# Side-chain replacements in a minibinder against ribosomal protein uL5

Target, large ribosomal subunit protein uL5: MGGLKEKYVKEAVPRLKEAYGYANVMEIPRLTKVVLNVGVGKEASSNPKAVETAQADLATIAGQHPVVTRSKHSIANFKLRAGMPVGLKVTLRGQRMYNFLDKLISVVLPRLRDFQGVPADAFDGRGSYALGLKEQTVFPEIDFSKVDKMRGLEICIVTSAKTDAESRTLLEGIGMPFAKE

Starting design, a 92-residue minibinder: GNYEVEVTSKDGTKFEVEVQGDEVYLDIITPGGTFYFDNNKNEKFKDIKERLKKLVEEFVKTGDEEKLVEELDKIWEELKPLMPDYYESELQ

Here is the predicted structure of the unmutated complex.
Amino acid sequence: MGGLKEKYVKEAVPRLKEAYGYANVMEIPRLTKVVLNVGVGKEASSNPKAVETAQADLATIAGQHPVVTRSKHSIANFKLRAGMPVGLKVTLRGQRMYNFLDKLISVVLPRLRDFQGVPADAFDGRGSYALGLKEQTVFPEIDFSKVDKMRGLEICIVTSAKTDAESRTLLEGIGMPFAKE
Amino acid sequence: GNYEVEVTSKDGTKFEVEVQGDEVYLDIITPGGTFYFDNNKNEKFKDIKERLKKLVEEFVKTGDEEKLVEELDKIWEELKPLMPDYYESELQ
């Protein structure tokens, strides 16, 4: 056992137990999955290469091939047709999830220019946390010379915590650098 | 292949099964809580993982949703009493 999972077991779990006093092991919050999203919206129909380029970047970042998300219904939205690509998604679980989060916390976030911590107010009220990065180039795997367009990336960290407070304690326990208030 | 399948049992329990090569992931969403089964290396649960993989592969071929739900209900009933030990093993 090594890396971020070891930090979860040896640092985050004790903090959670001390703060909240769980009755059984199944109540202890855990990381369940990380969902990465990249929007490709309006450019997808006019420039198919934009989707391919974004897909390659996300695959490199995630270490896993993304799926194309498509609009199912657009009757009330005349900007999108049914079946059109709207985004790219990859879901990371298990060791791939821990490896990605370790890279994010240990490599990506500390290297951001003028980094003051991740927002403390980006929880969804149910214990999930969402973080936006404005450029894929913040990931060291991305070759600057091959990038023609900056693309934002949304990282959603899904946990089994029932409250945002528990989720924050979990994420602090694995080293997430929350901004001071 | 890779597959994602989502079905709902008669009692409202929702199952989300994901197959990625030889790895299997199961989310069980109930009113009492959401449970996760994702330890693909624990030998104690090897039979359940293989059953889940075969079940999803058969569903993709046949489209038999009734059989899928019936078998997932059986697997969840077998898995349910084992979940405390499963979660404890993840902390070791």

## The binding site

In the starting design, the binder met the target through its β-sheet and its second helix. One side of the sheet faced a basic patch. Binder E18 formed a salt bridge with target R93, binder D27 paired with target K33 and R93, and binder Y25 lay against the same arginine. Target R96 made a hydrogen bond with binder Q20 and a salt bridge with binder E23.

The remainder of the site was more hydrophobic. Binder F35 in strand 4, together with M83, P84, Y87 and L91 in helix 2, gathered around target V25 and M26. Binder Y36 rested on target T32, and binder E90 paired with target K5.

All structures and binding outcomes described here are computed predictions, with no experimental measurements behind them. Each trial made one replacement in the current lead, meaning the best design up to that point, and was compared with it.

## The edge of helix 2 and the acidic face of the sheet

Trial 1 made the replacement E88R in helix 2, where the binder's glutamate only grazed target V25. The replacement probably made little difference to predicted binding, and the starting design remained the current lead. The arginine lay more fully against V25, as its long aliphatic stem would allow. That a charge reversal had so little effect suggested that this position was not part of any important electrostatic pairing.

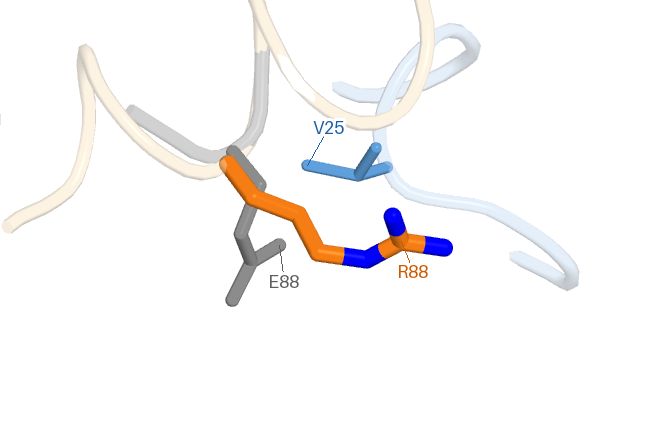
Binder replacement E88R beside target V25, with the old side chain in gray, the new one in orange and the target residue in blue. These views use one predicted model apiece and draw its polar contacts as dashes; some don't hold up in repeat predictions, and the text doesn't count them.

Trial 2 introduced E18N in strand 2, at the binder glutamate that formed a salt bridge with target R93. By prediction, this likely left the binder neither appreciably tighter nor looser than the current lead, and it was not kept. The asparagine sat against R93 without an ionic bond. Close contact from a shorter polar side chain may have offset the missing charge, or the original salt bridge may have been worth little.

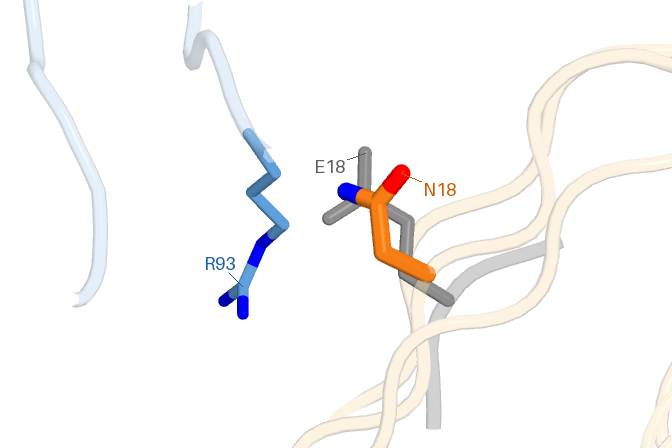
Binder replacement E18N, shown with target R93.

Trial 3 examined D27V in strand 3, where the binder's aspartate paired with both K33 and R93 of the target. Computed binding was essentially unaffected, and the current lead stood. The valine made neither salt bridge and had only glancing contact with R93. Exposed ion pairs often yield little net energy, because water solvates the separated charges well, and the preference of valine for β-strands may have made up for any loss.

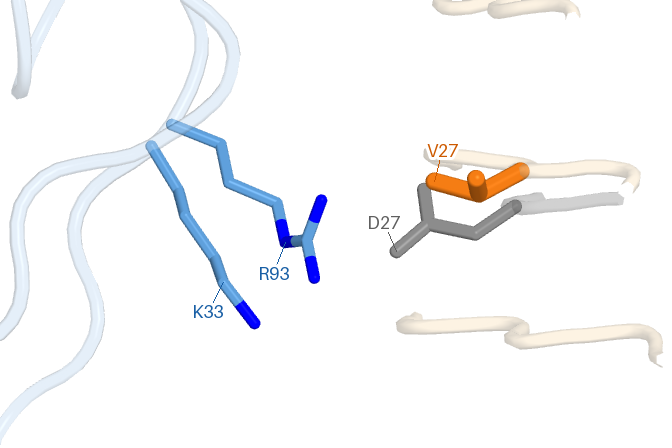
Binder replacement D27V, shown with target K33 and R93.

## Helix 2 and the C-terminus

Trial 4 tested L91Q near the end of helix 2, where the binder's leucine lay against target V25. All told, the variant was predicted to bind the target more weakly, and leucine was retained. The variant could not be placed reliably on the target, so the contacts of the glutamine were unknown. A plausible explanation was that a polar amide, although similar to leucine in size, was a poor partner for the nonpolar surface of a valine.

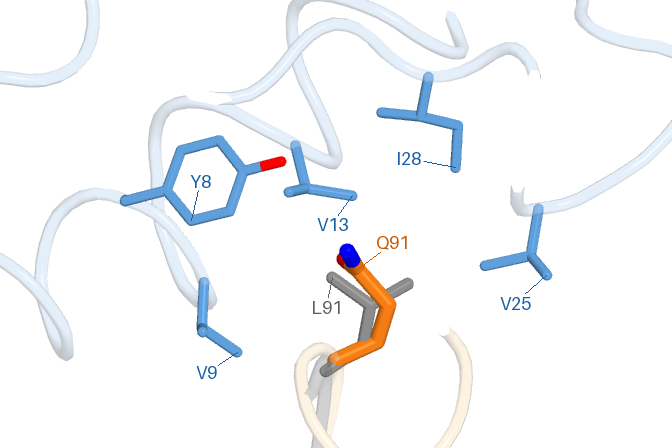
Binder replacement L91Q, shown with target Y8, V9, V13, V25 and I28.

Trial 5 made the replacement Q92V at the binder's C-terminal residue, which only brushed target M1. In the prediction, this change at the margin of the binding region disfavored binding, and it was set aside. No dependable arrangement of the complex emerged, and the slight original contact did not explain the loss. A β-branched residue may have been awkward just beyond the end of helix 2, but this remained conjecture.

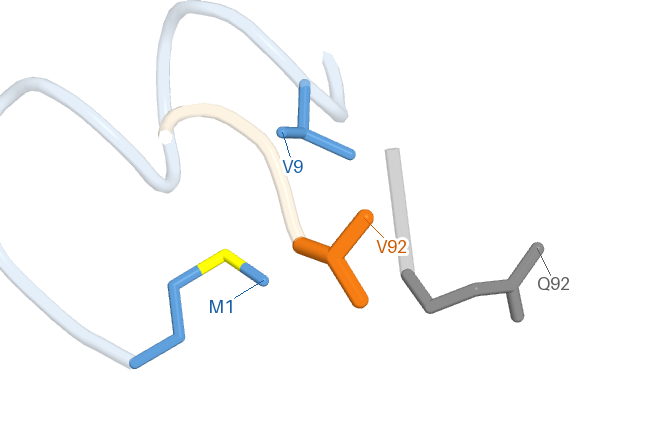
Binder replacement Q92V, with the variant laid onto the earlier design's pose beside target M1 and V9.

Trial 6 returned to binder E88, with its marginal contact to target V25, and introduced E88K. The prediction suggested a binder about as potent as the current lead, which was therefore unchanged. Like arginine, the lysine settled against V25. The agreement between the two basic residues implied that neither positive charge nor a little extra contact counted for much at this position.

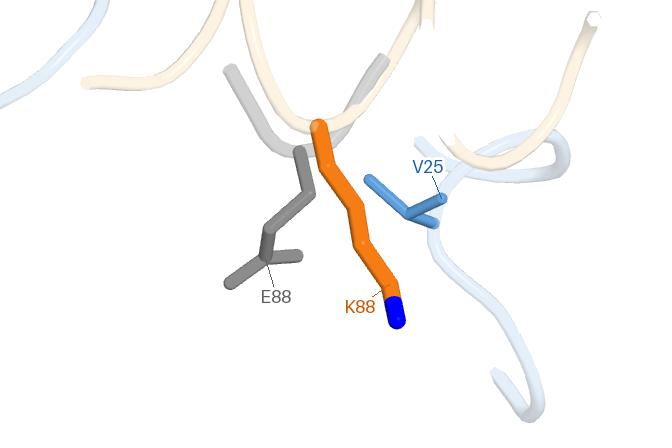
Binder replacement E88K, shown with target V25.

Trial 7 placed P84Y in helix 2, where the binder's proline rested on target M26. This probably had no real effect on modelled binding, and proline stayed. The tyrosine contacted target N24 and V25 instead of M26. The larger side chain thus appeared to exchange one patch of contact for another of similar value.

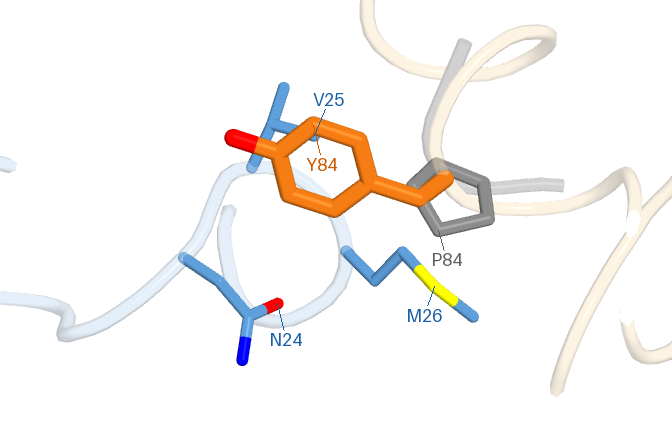
Binder replacement P84Y, shown with target N24, V25 and M26.

Trial 8 introduced M83Y at the neighboring binder residue, whose methionine also lay against target M26. The replacement likely made a looser binder than the current lead, according to the prediction, and was not carried forward. The modelled complex was too uncertain for contacts to be assigned to the tyrosine. Methionine is flexible and can mold itself to a nonpolar neighbor, whereas a rigid, bulkier ring may not have fitted the same space.

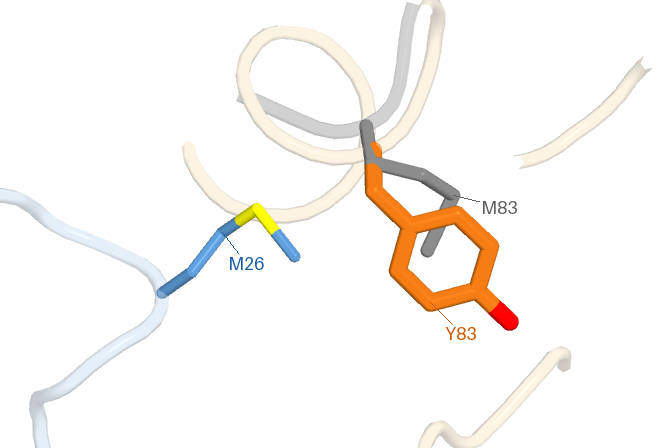
Binder replacement M83Y, shown with target M26.

## The sheet opposite target R93

Trial 9 examined E18D, which shortened by one methylene group the binder side chain in strand 2 that paired with target R93. Predicted binding was enhanced, and the E18D variant became the current lead. The aspartate both lay against R93 and formed a salt bridge with it. Glutamate had supplied only the salt bridge and asparagine only the close packing, so the advantage probably came from having the two together. A shorter side chain also has less freedom to lose on binding.

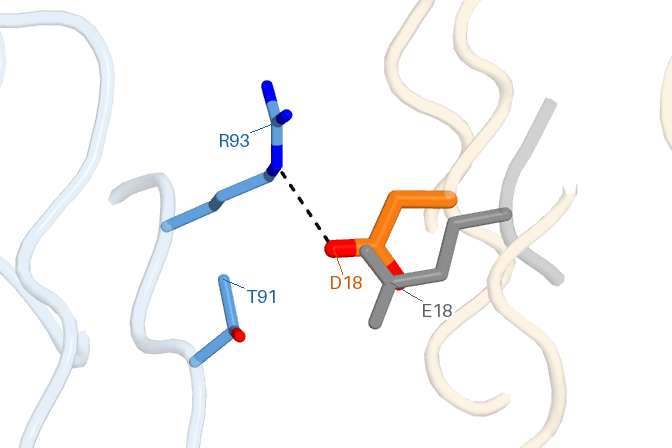
Binder replacement E18D, shown with target T91 and R93.

Trial 10 added D27Y to this current lead, in which binder D27 paired with target R93 but no longer with K33. On balance, the variant was expected to bind more weakly, and it was dropped. The tyrosine leaned on target T32, the salt bridge was gone, and binder Y36 lost a contact that it made with target S160 in the current lead. Valine had been tolerated at position 27, albeit before E18D, so the bulk of the ring and its effect on the adjacent strand seemed a likelier cause than loss of charge alone.

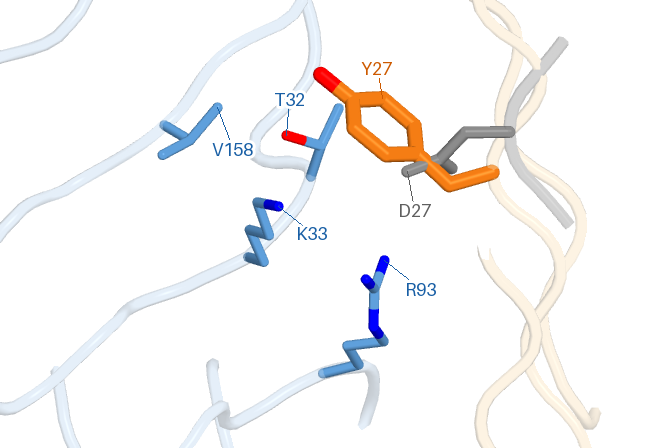
Binder replacement D27Y, shown with target T32, K33, R93 and V158.

Trial 11 tested D18P at the binder aspartate that held target R93 through both packing and charge. This change within the binding region strongly disfavored predicted binding, and D18 was kept. The variant had no well-defined position on the target. Removal of the charge was unlikely to be the whole reason, given the neutral result with asparagine. Proline lacks a backbone amide hydrogen and restricts backbone geometry, so it may also have distorted strand 2.

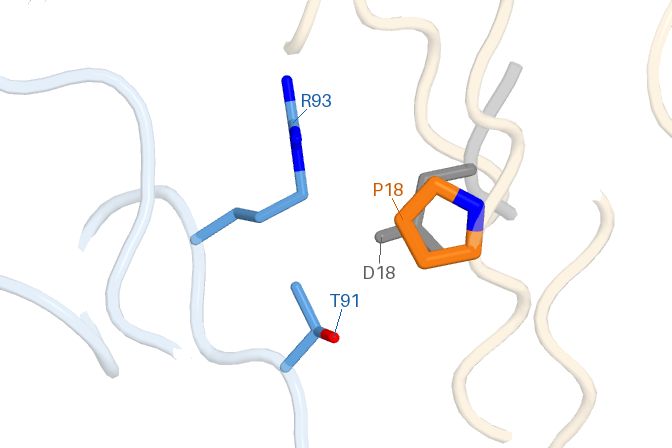
Binder replacement D18P, shown with target T91 and R93.

## The C-terminal region and strands 2 and 4

Trial 12 introduced Q92Y at the binder's terminal glutamine, which had only a faint contact with target M1. As modelled, the binder appeared about equally potent with either residue, and the current lead was retained. The tyrosine found no persistent partner on the target. Its tolerance suggested that glutamine itself was not required and that the earlier loss reflected something particular to valine.

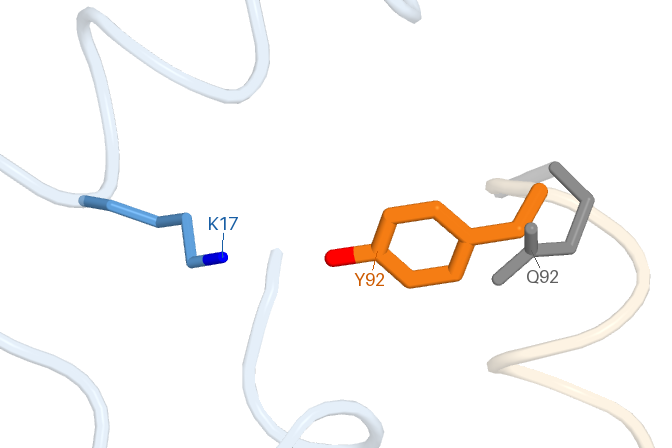
Binder replacement Q92Y, shown with target K17.

Trial 13 made the replacement D18F, putting an aromatic ring where the binder's aspartate touched and ion-paired with target R93. The prediction was that this probably impaired binding, and it was not adopted. The phenylalanine still lay against R93 but could not form the salt bridge, while binder Q20 gained a hydrogen bond and close contact with target Q64. These additions apparently did not compensate, consistent with a short carboxylate suiting this arginine better than contact alone.

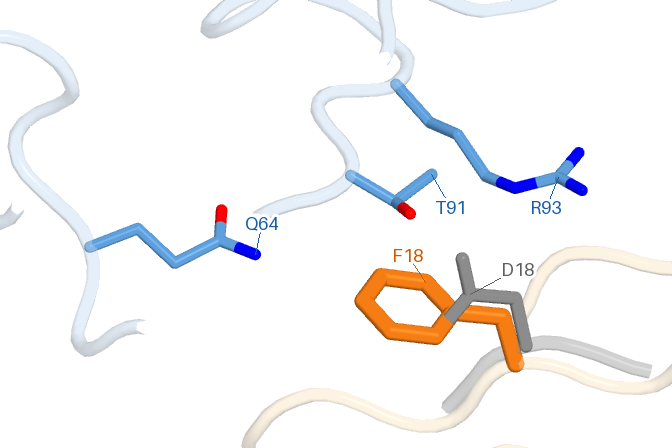
Binder replacement D18F, shown with target Q64, T91 and R93.

Trial 14 tested P84W at the binder proline in helix 2 that sat against target M26. The computed complex was likely neither tighter nor looser to any useful degree, so the current lead stood. As tyrosine had done, the tryptophan shifted the contact to target N24 and V25. The position evidently had room for a large ring but seemed to gain nothing from one.

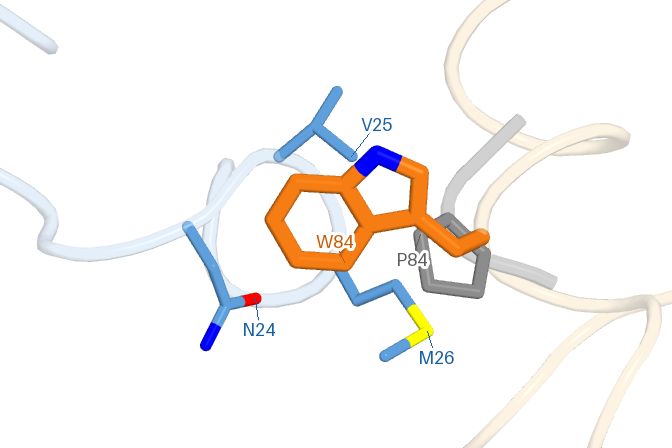
Binder replacement P84W, shown with target N24, V25 and M26.

Trial 15 examined Y36P in strand 4, where the binder's tyrosine lay against target R30 and S160 in the current lead. Predicted binding was greatly enhanced, and the replacement was kept alongside E18D. The proline preserved both contacts and also met target T32, while binder L91 in helix 2 gained contact with target V13. This change elsewhere in the interface suggested that the compact ring let the whole binder seat more closely. Proline may also have fixed the local backbone in a suitable shape, in contrast to its apparent effect at position 18.

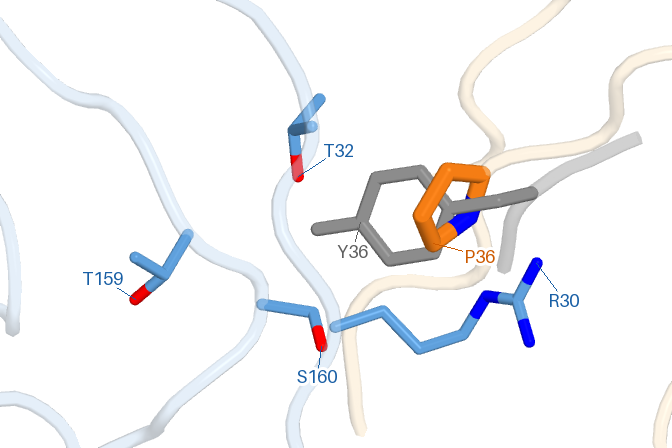
Binder replacement Y36P, shown with target R30, T32, T159 and S160.

## The interface as a whole

The best design in the series was E18D/Y36P, which was predicted to bind far better than the starting design.

Final sequence: GNYEVEVTSKDGTKFEVDVQGDEVYLDIITPGGTFPFDNNKNEKFKDIKERLKKLVEEFVKTGDEEKLVEELDKIWEELKPLMPDYYESELQ

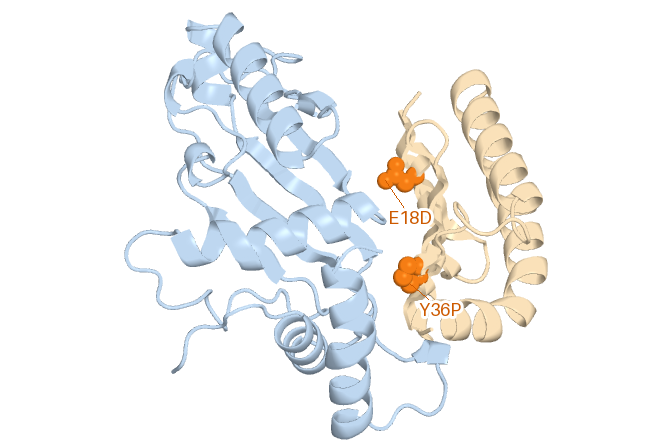
The whole final complex, with the target in pale blue, the binder in pale orange and the side chains that differ from the start, D18 and P36, as orange spheres.

The final interface was modelled with confidence. Most of the starting contacts persisted, and salt bridges also linked binder E4 to target K89 and binder E16 to target K33 and R93. Binder Q20 made a hydrogen bond to the backbone of target T91, the backbone of binder G32 made one to target K162, and binder T34 rested on target S160. None of these binder residues was varied, so their individual contributions remained unknown.

Opposite the target's basic patch, the predictions favored a short acidic side chain at binder position 18, able both to lie against target R93 and to pair with its charge. Phenylalanine was poorer there and proline far poorer. Binder position 27 accepted aspartate or, in the starting design, valine, whereas tyrosine was disfavored. At binder position 36, facing target R30, T32 and S160, proline was much preferred to tyrosine.

Around target V25 and M26, the predictions favored keeping the binder's flexible, nonpolar M83 and aliphatic L91, alongside the untested aromatic residues F35 and Y87. Large rings at binder position 84 and basic residues at 88 offered no clear benefit. Overall, they favored a binder with compact side chains at positions 18, 27 and 36 of the sheet and a hydrophobic face on helix 2, avoiding tyrosine at 83, glutamine at 91 and valine at 92.